Q: The target is steroid delta-isomerase from Mycobacteriaceae: MSSTSDDQIAEVIRRYVSLLATGSTDDLLELFAEDATVADPVGSDVRAGRNEIREFFSTLQQLERQTELVLLRVVGNEAAFSFTITFKVGDTPMRLQPIDTMTFDRDGKITSVRSYFAPTDLAEV

The starting minibinder is: MSEEEKKLSKELKRELRVRLSKAIAFGGTPEELIKEYKEVVKEHKGVSPELYKAVVEVLEDFKKFLSPEGQKLIDAQIKEIKERYGVQ

The predicted pose of the binder on its target:
Amino acid sequence: MSSTSDDQIAEVIRRYVSLLATGSTDDLLELFAEDATVADPVGSDVRAGRNEIREFFSTLQQLERQTELVLLRVVGNEAAFSFTITFKVGDTPMRLQPIDTMTFDRDGKITSVRSYFAPTDLAEV
Amino acid sequence: MSEEEKKLSKELKRELRVRLSKAIAFGGTPEELIKEYKEVVKEHKGVSPELYKAVVEVLEDFKKFLSPEGQKLIDAQIKEIKERYGVQ
């Protein structure tokens, strides 16, 4: 059988994608190691540690949004996945389908997130 | 407001929301939001005074993504628009 850590990592990723839509910032932060990093999108300033990561995710709380996991691959303590996020600004629906990579520590906490998308990938639905 | 102006208002708001959403995702400074809305207005060769109501509405949409200091900068822009173009 594959390692139980593969199943644990997959469940963390499913929970991450779900919490982006409906979770509190505190629930999201519980998935992260204390000194984790987020590059979202890749090429922007890297956010490091809980305070910066909290600030990043707290802006999502004001959005009506939905997410769906599209594809997931787990190898060792690393993963790559894609998901859709749709949200509205005023009456304008927007959609993004990033490709993310994550790394994990021994406790199954996220140690890094890298999200790949360009401005042209964010579009009106 | 005429039906033509309502259609233009809706289309202007859509374009602004797309452009400002991209600006927020990729750095999101208040200065970049201000630059982007002004570029959209310029690309339309200006906007009638009545259509500046749509600009104000969209700027209000995006304030919540900014720090308190950024919100003050956006509020100053909204005030300038209202004073300059007579929108209330």

Every structure and binding outcome discussed here is computed rather than measured.

Binder Ser21, in helix 1, only grazes target Val89, Met94 and Leu122. My colleague thinks Ser21Met binds more poorly than the starting design. Is that so?

A: No, it is predicted to bind more strongly. Met21 rests against target Phe87, Val89 and Met94, and its long, flexible side chain probably fills a hydrophobic space that serine cannot. This variant becomes the template, the design on which further replacements are made.

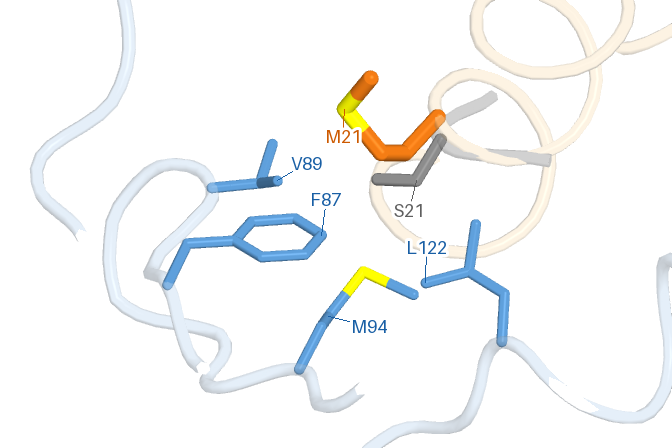
Ser21Met beside target Phe87, Val89, Met94 and Leu122, with the old side chain gray, the new one orange and target residues blue. Dashes in these pictures mark polar contacts in a single prediction; the text follows the consensus of the predictions, so the two can differ.

Q: In helix 1, Arg17 lies against target Val89, Gly90 and Thr92, and Phe26 against target Pro41, Phe117, Ala118 and Pro119. Do Arg17Phe and Phe26Met together improve affinity?

A: No, predicted affinity drops sharply, and the binder has no reliable placement. Losing arginine's polar tip or the aromatic ring at 26 could each be responsible. The template stays.

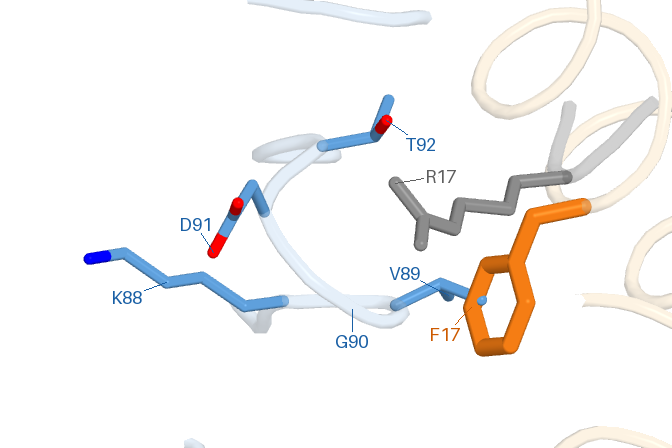
Arg17Phe laid onto the template's pose, near target Val89, Gly90, Asp91 and Thr92.

Q: Binder Ala25 skims target Pro41 and Leu122, while Phe65, in helix 3, meets target Gln62 and Leu63. True or false: Arg17Ser, Ala25Val and Phe65Glu together cost binding.

A: True, much of the predicted binding is lost, and no dependable complex emerges. Serine may be too short for arginine's contacts, and glutamate may suit the target's leucine poorly, but the effects cannot be separated.

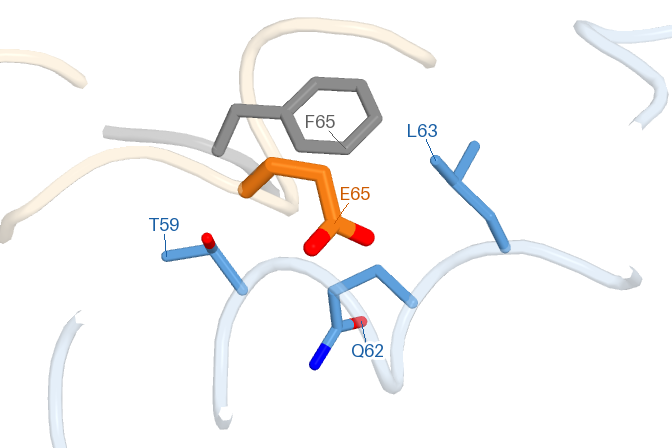
Phe65Glu laid onto the template's pose, near target Thr59, Gln62 and Leu63.

Q: Should Arg17His with Phe65Arg, at two of those same sites, be avoided?

A: Yes, modelled binding drops. His17 hydrogen-bonds to target Thr92 and the Val89 backbone, but Arg65 hardly reaches target Gln62 and Leu63, and binder Lys64 loses Gln62. The looser fit of helix 3 may outweigh those bonds.

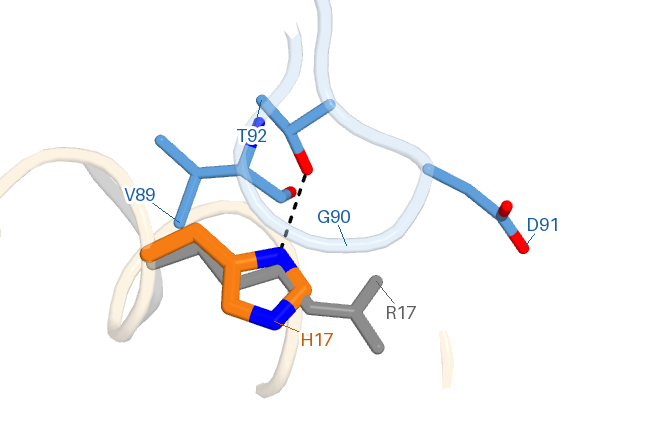
Arg17His beside target Val89, Gly90, Asp91 and Thr92.

Q: Binder Ala25 has only its glancing contacts, and Asp61, in helix 3, has no steady partner. Is my colleague right that Ala25Leu with Asp61Glu binds more poorly than the template?

A: No, the prediction is stronger binding, and this becomes the template. Leu25 settles against target Leu122 and Glu61 against target Val89, both plausibly helped by extra length, though neither can be credited alone.

Binder Arg17 also gains a hydrogen bond to target Thr92. Binder Met21 trades target Val89 for Leu122, Lys22 picks up target Pro119, and Phe65 lets go of target Gln62.

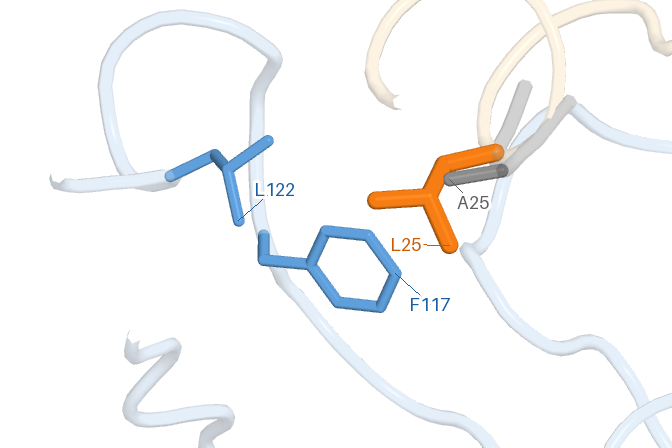
Ala25Leu beside target Phe117 and Leu122.

Q: Binder Arg17 now forms a salt bridge with target Asp91 and hydrogen bonds to Thr92 and the Val89 backbone. Binder Lys22 touches target Pro119 and Leu122, and Leu25 touches the latter. Does combining Arg17Gln, Lys22Tyr and Leu25Gln raise affinity?

A: No, computed affinity falls. Gln17 keeps the hydrogen bonds but not the salt bridge. Tyr22 spreads onto target Pro41, Phe117 and Ala118, and Gln25 hydrogen-bonds to target Asp40. The binder shifts, however, pulling Val18 and Met21 off target Met94, and Phe26 off target Phe117. The new contacts apparently fail to repay those losses.

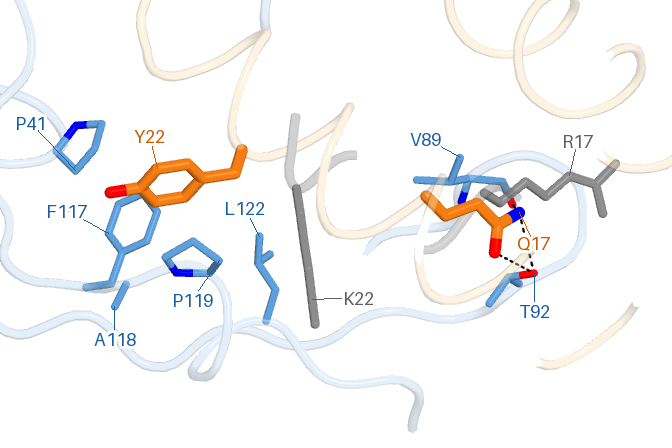
Arg17Gln and Lys22Tyr among target Pro41, Val89, Thr92, Phe117, Pro119 and Leu122.

Q: Binder Leu25 leans on target Leu122, and Phe62, in helix 3, on target Val89. True or false: Leu25His with Phe62Tyr sacrifices binding.

A: True, the predicted loss is large, with no trustworthy binding arrangement. Both replacements bring polar groups to hydrophobic contacts, where shedding water may be costly.

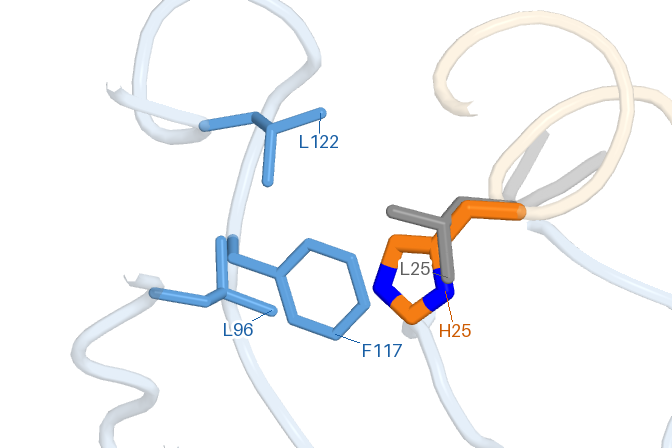
Leu25His laid onto the template's pose, near target Leu96, Phe117 and Leu122.

Q: Ile24, in helix 1, makes no lasting target contact. Is Ile24Val one to avoid?

A: Not necessarily; it is predicted to be neutral. Valine also stays clear of the target, so the missing carbon probably matters little. The template keeps isoleucine.

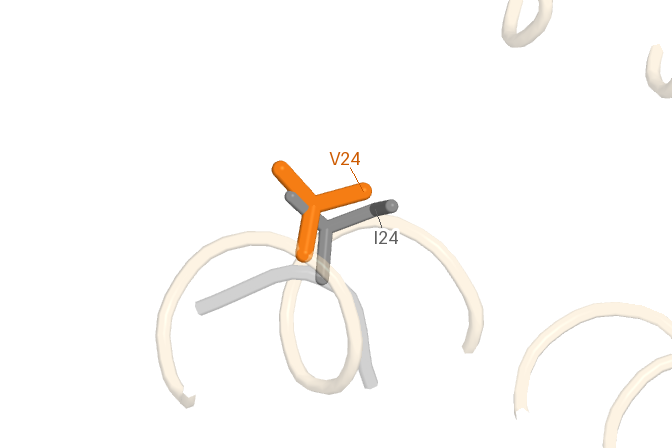
Ile24Val, with no target residue close enough to draw.

Q: Lys35, in helix 2, also lacks a steady target partner. My colleague expects Lys35Glu to weaken binding. Does it?

A: No, modelled binding is comparable. Glu35 finds no partner either, so the charge reversal seems too remote to matter. It is not carried forward.

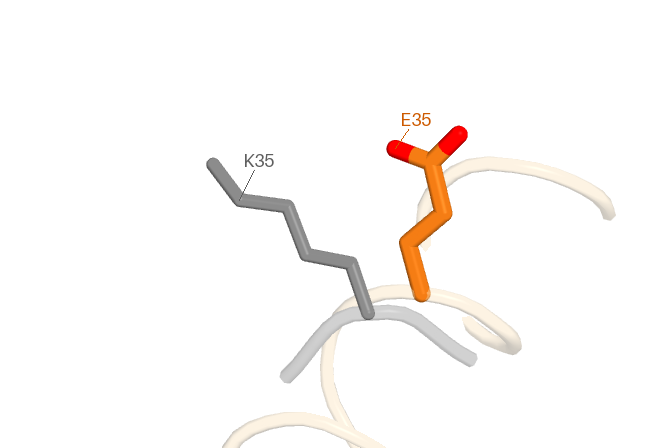
Lys35Glu, with no target residue near enough to show.

Q: Binder Val18, in helix 1, contacts target Met94, and Glu61 contacts target Val89. Does Val18Leu with Glu61Lys improve affinity?

A: No, affinity is expected to drop. Leu18 keeps Met94 and adds target Glu124, but Lys61 leaves the interface, and binder Lys64 loses its contact and backbone hydrogen bond with target Gln62. A weaker hold by helix 3 is a possible cause, although leucine's bulk could contribute.

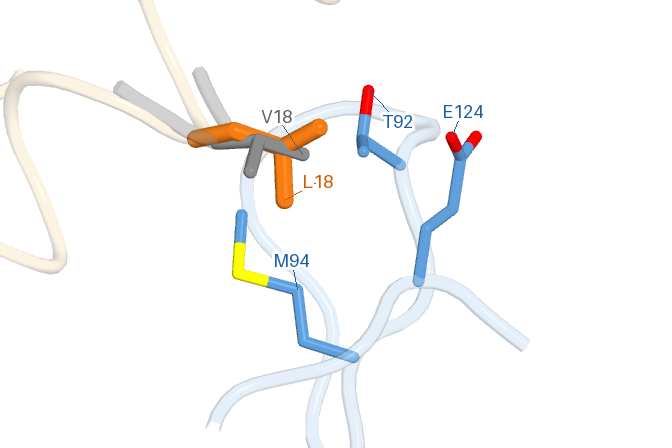
Val18Leu beside target Thr92, Met94 and Glu124.

Q: Arg14, in helix 1, touches target Thr92 and forms a salt bridge with target Glu124. Binder Arg17 bonds to the target's 89–92 turn, and Lys22 meets target Pro119 and Leu122. True or false: Arg14Gln, Arg17Lys and Lys22Asn together cost binding.

A: True, predicted binding falls steeply. Gln14 hydrogen-bonds to Glu124 and Asn22 to the Pro119 backbone, but Lys17 keeps only Thr92. Binder Val18 and Leu25 also lose their hydrophobic partners. Lysine's charge alone may not replace arginine's several hydrogen-bond donors, though that replacement is not isolated.

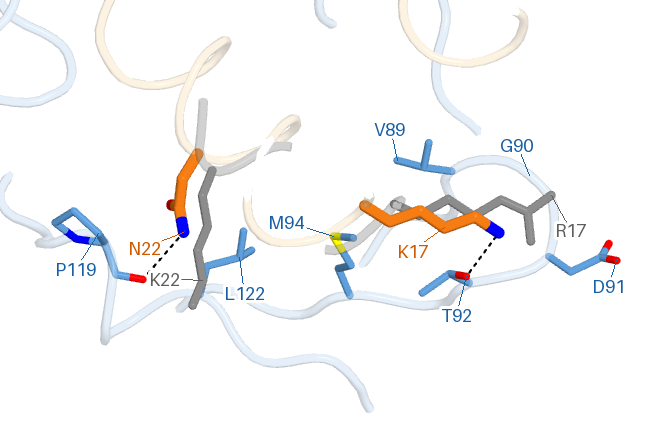
Arg17Lys and Lys22Asn near target Val89, Asp91, Thr92, Pro119 and Leu122.

Q: Should Arg14Gln by itself, at the residue paired with target Glu124, be avoided?

A: Not necessarily; it comes out neutral in the predictions, although Gln14 merely brushes target Thr92 and Glu124. The salt bridge seems dispensable, so the preceding loss probably involves position 17 or 22. The template retains Arg14.

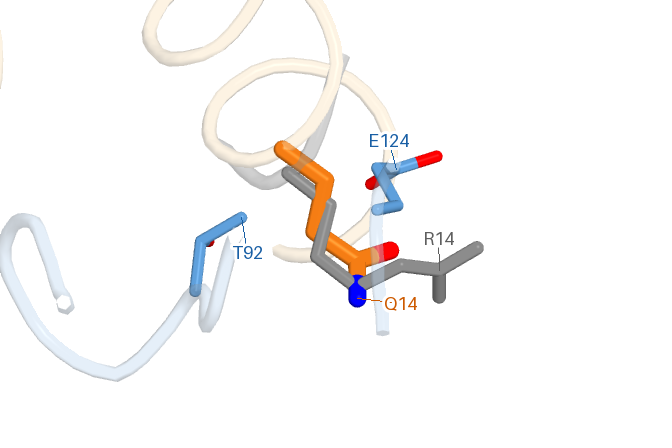
Arg14Gln beside target Thr92 and Glu124.

Q: Binder Met21 sits against target Phe87, Met94 and Leu122, Leu25 against Leu122, and Phe26 against the target's Pro41 and 117–119 stretch. Is my colleague right that combining Met21Phe, Leu25Ile and Phe26Leu weakens binding?

A: Yes, it is predicted to be far weaker. Phe21 adds target Leu63 and Val89, and Ile25 adds target Phe117, but Leu26 holds only Pro119. Binder Lys64 also loses its hydrogen bond. Leucine may be too small to cover the ring's patch, or rigid Phe21 may fit awkwardly.

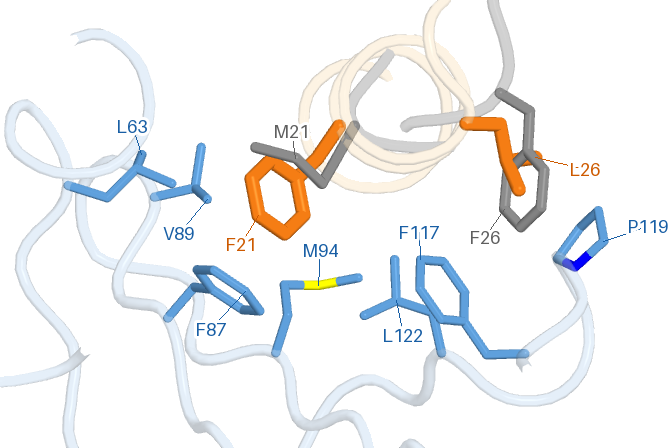
Met21Phe and Phe26Leu among target Leu63, Phe87, Val89, Met94, Phe117, Pro119 and Leu122.

Q: Ala23 in helix 1 and His44 in helix 2 have no steady target contacts. Lys64, in helix 3, touches target Gln62 and hydrogen-bonds to its backbone. Do Ala23Ile, His44Arg and Lys64Pro together improve affinity?

A: Yes, predicted affinity improves, and all three enter the template. Ile23 and Arg44 stay off the target, while Pro64 touches Gln62 without the hydrogen bond. The contacts do not explain the gain. A change in the binder's own packing or stiffness is possible.

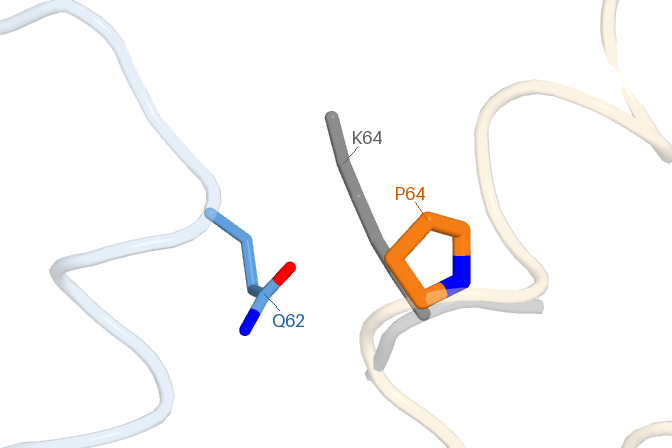
Lys64Pro beside target Gln62.

Q: Binder Lys22 still meets target Pro119 and Leu122, and Ile24 has no partner. True or false: Lys22Arg with Ile24Val costs binding.

A: False; modelled binding is retained. Arg22 keeps both contacts and hydrogen-bonds to the backbone of each, while Val24 remains uninvolved. The template is unchanged.

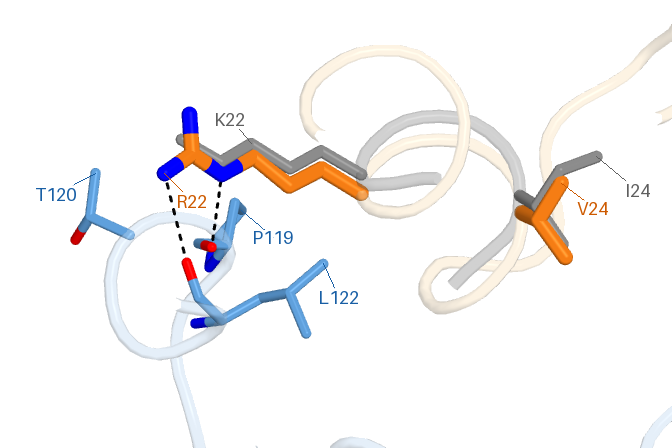
Lys22Arg and Ile24Val, with target Pro119, Thr120 and Leu122.

Q: Should Lys22Arg alone, at that same contact, be avoided?

A: Not necessarily; it too is computed to be neutral, and is not adopted. The same hydrogen bonds appear, perhaps merely replacing bonds to water.

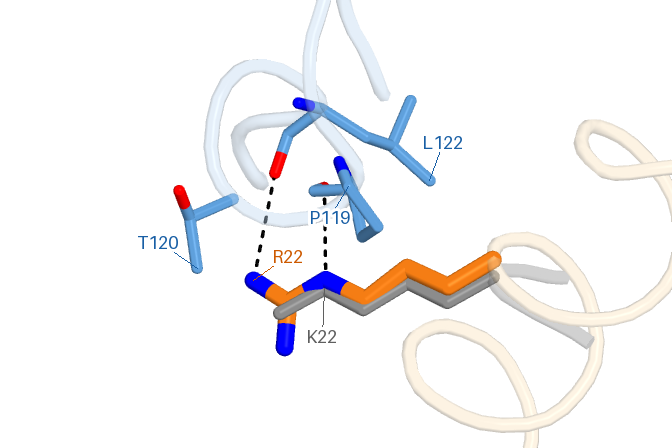
Lys22Arg beside target Pro119, Thr120 and Leu122.

Q: Ser48, in a binder loop, has no regular contact with the target. Does Ser48Ala bind more poorly, as my colleague suspects?

A: No, predicted binding is similar. Ala48 makes no steady contact either, and the hydroxyl appears unimportant. The template keeps serine.

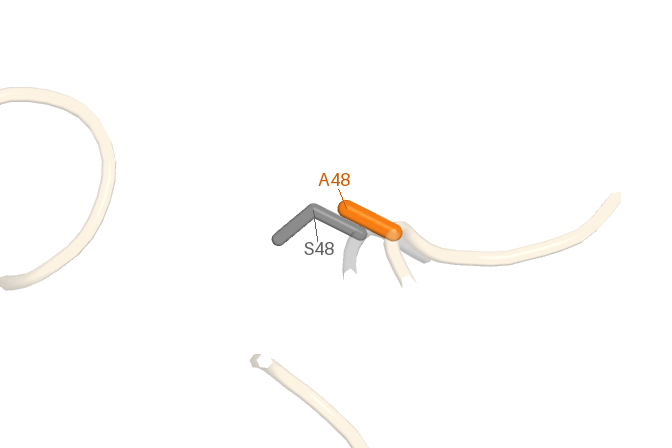
Ser48Ala, with no target residue within drawing range.

Q: Binder Ile24, still off the interface, now follows Ile23. Does Ile24Val alone improve affinity in this template?

A: No, expected affinity is steady. Val24 again has no lasting target contact, consistent with its earlier neutrality, and the template stands.

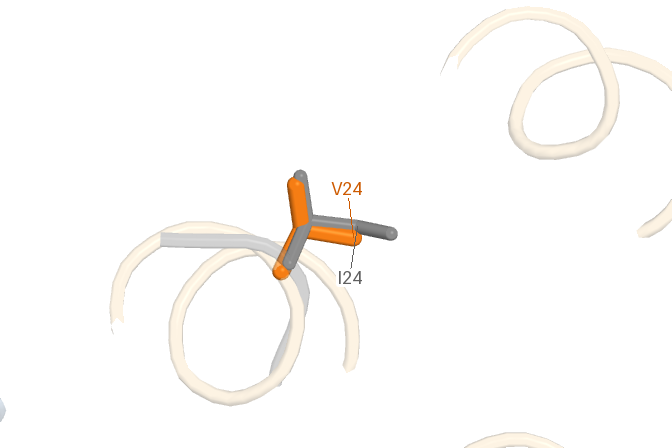
Ile24Val, with no target residue nearby to draw.

Q: Which design is best overall?

A: The current template, carrying Ser21Met, Ala23Ile, Ala25Leu, His44Arg, Asp61Glu and Lys64Pro. It has a confidently modelled interface and is predicted to bind far better than the starting design.

Its sequence is: MSEEEKKLSKELKRELRVRLMKIILFGGTPEELIKEYKEVVKERKGVSPELYKAVVEVLEEFKPFLSPEGQKLIDAQIKEIKERYGVQ

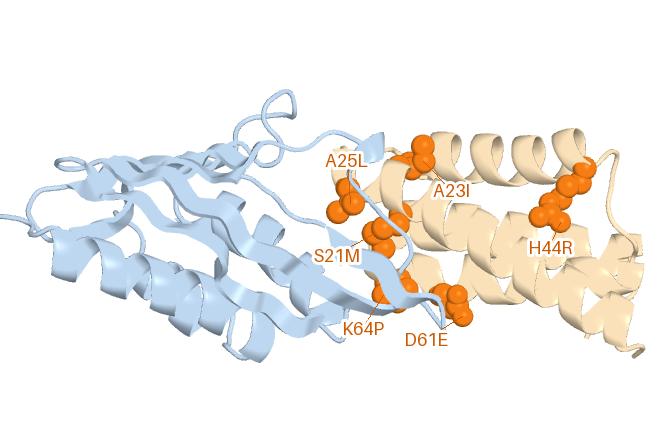
The whole final complex, with the target pale blue, the binder pale orange and side chains that differ from the start as orange spheres.

Q: What does this target want from a binder?

A: The predictions favor a hydrophobic face on helix 1. Methionine at 21, the only replacement to help on its own, covers target Phe87, Met94 and Leu122. Val18 adds to the Met94 contact, Leu25 meets Leu122, and aromatic Phe26 spans target Pro41 and residues 117–119. Beside that face they favor arginine at 17, bonding to the target's 89–92 turn. On helix 3, they favor Glu61 and Phe62 against target Val89, Pro64 against Gln62, and Phe65 against Thr59, Gln62 and Leu63.

Binder position 22 accepts lysine or arginine, 14 tolerates glutamine, and the replacements at 24, 35 and 48 make little predicted difference. The predictions argue against replacing Arg17, shrinking Phe26, making 25 or 62 more polar, putting lysine at 61 or charging 65, although each warning comes from combined replacements. They also discourage adding contacts at the expense of the existing hydrophobic fit.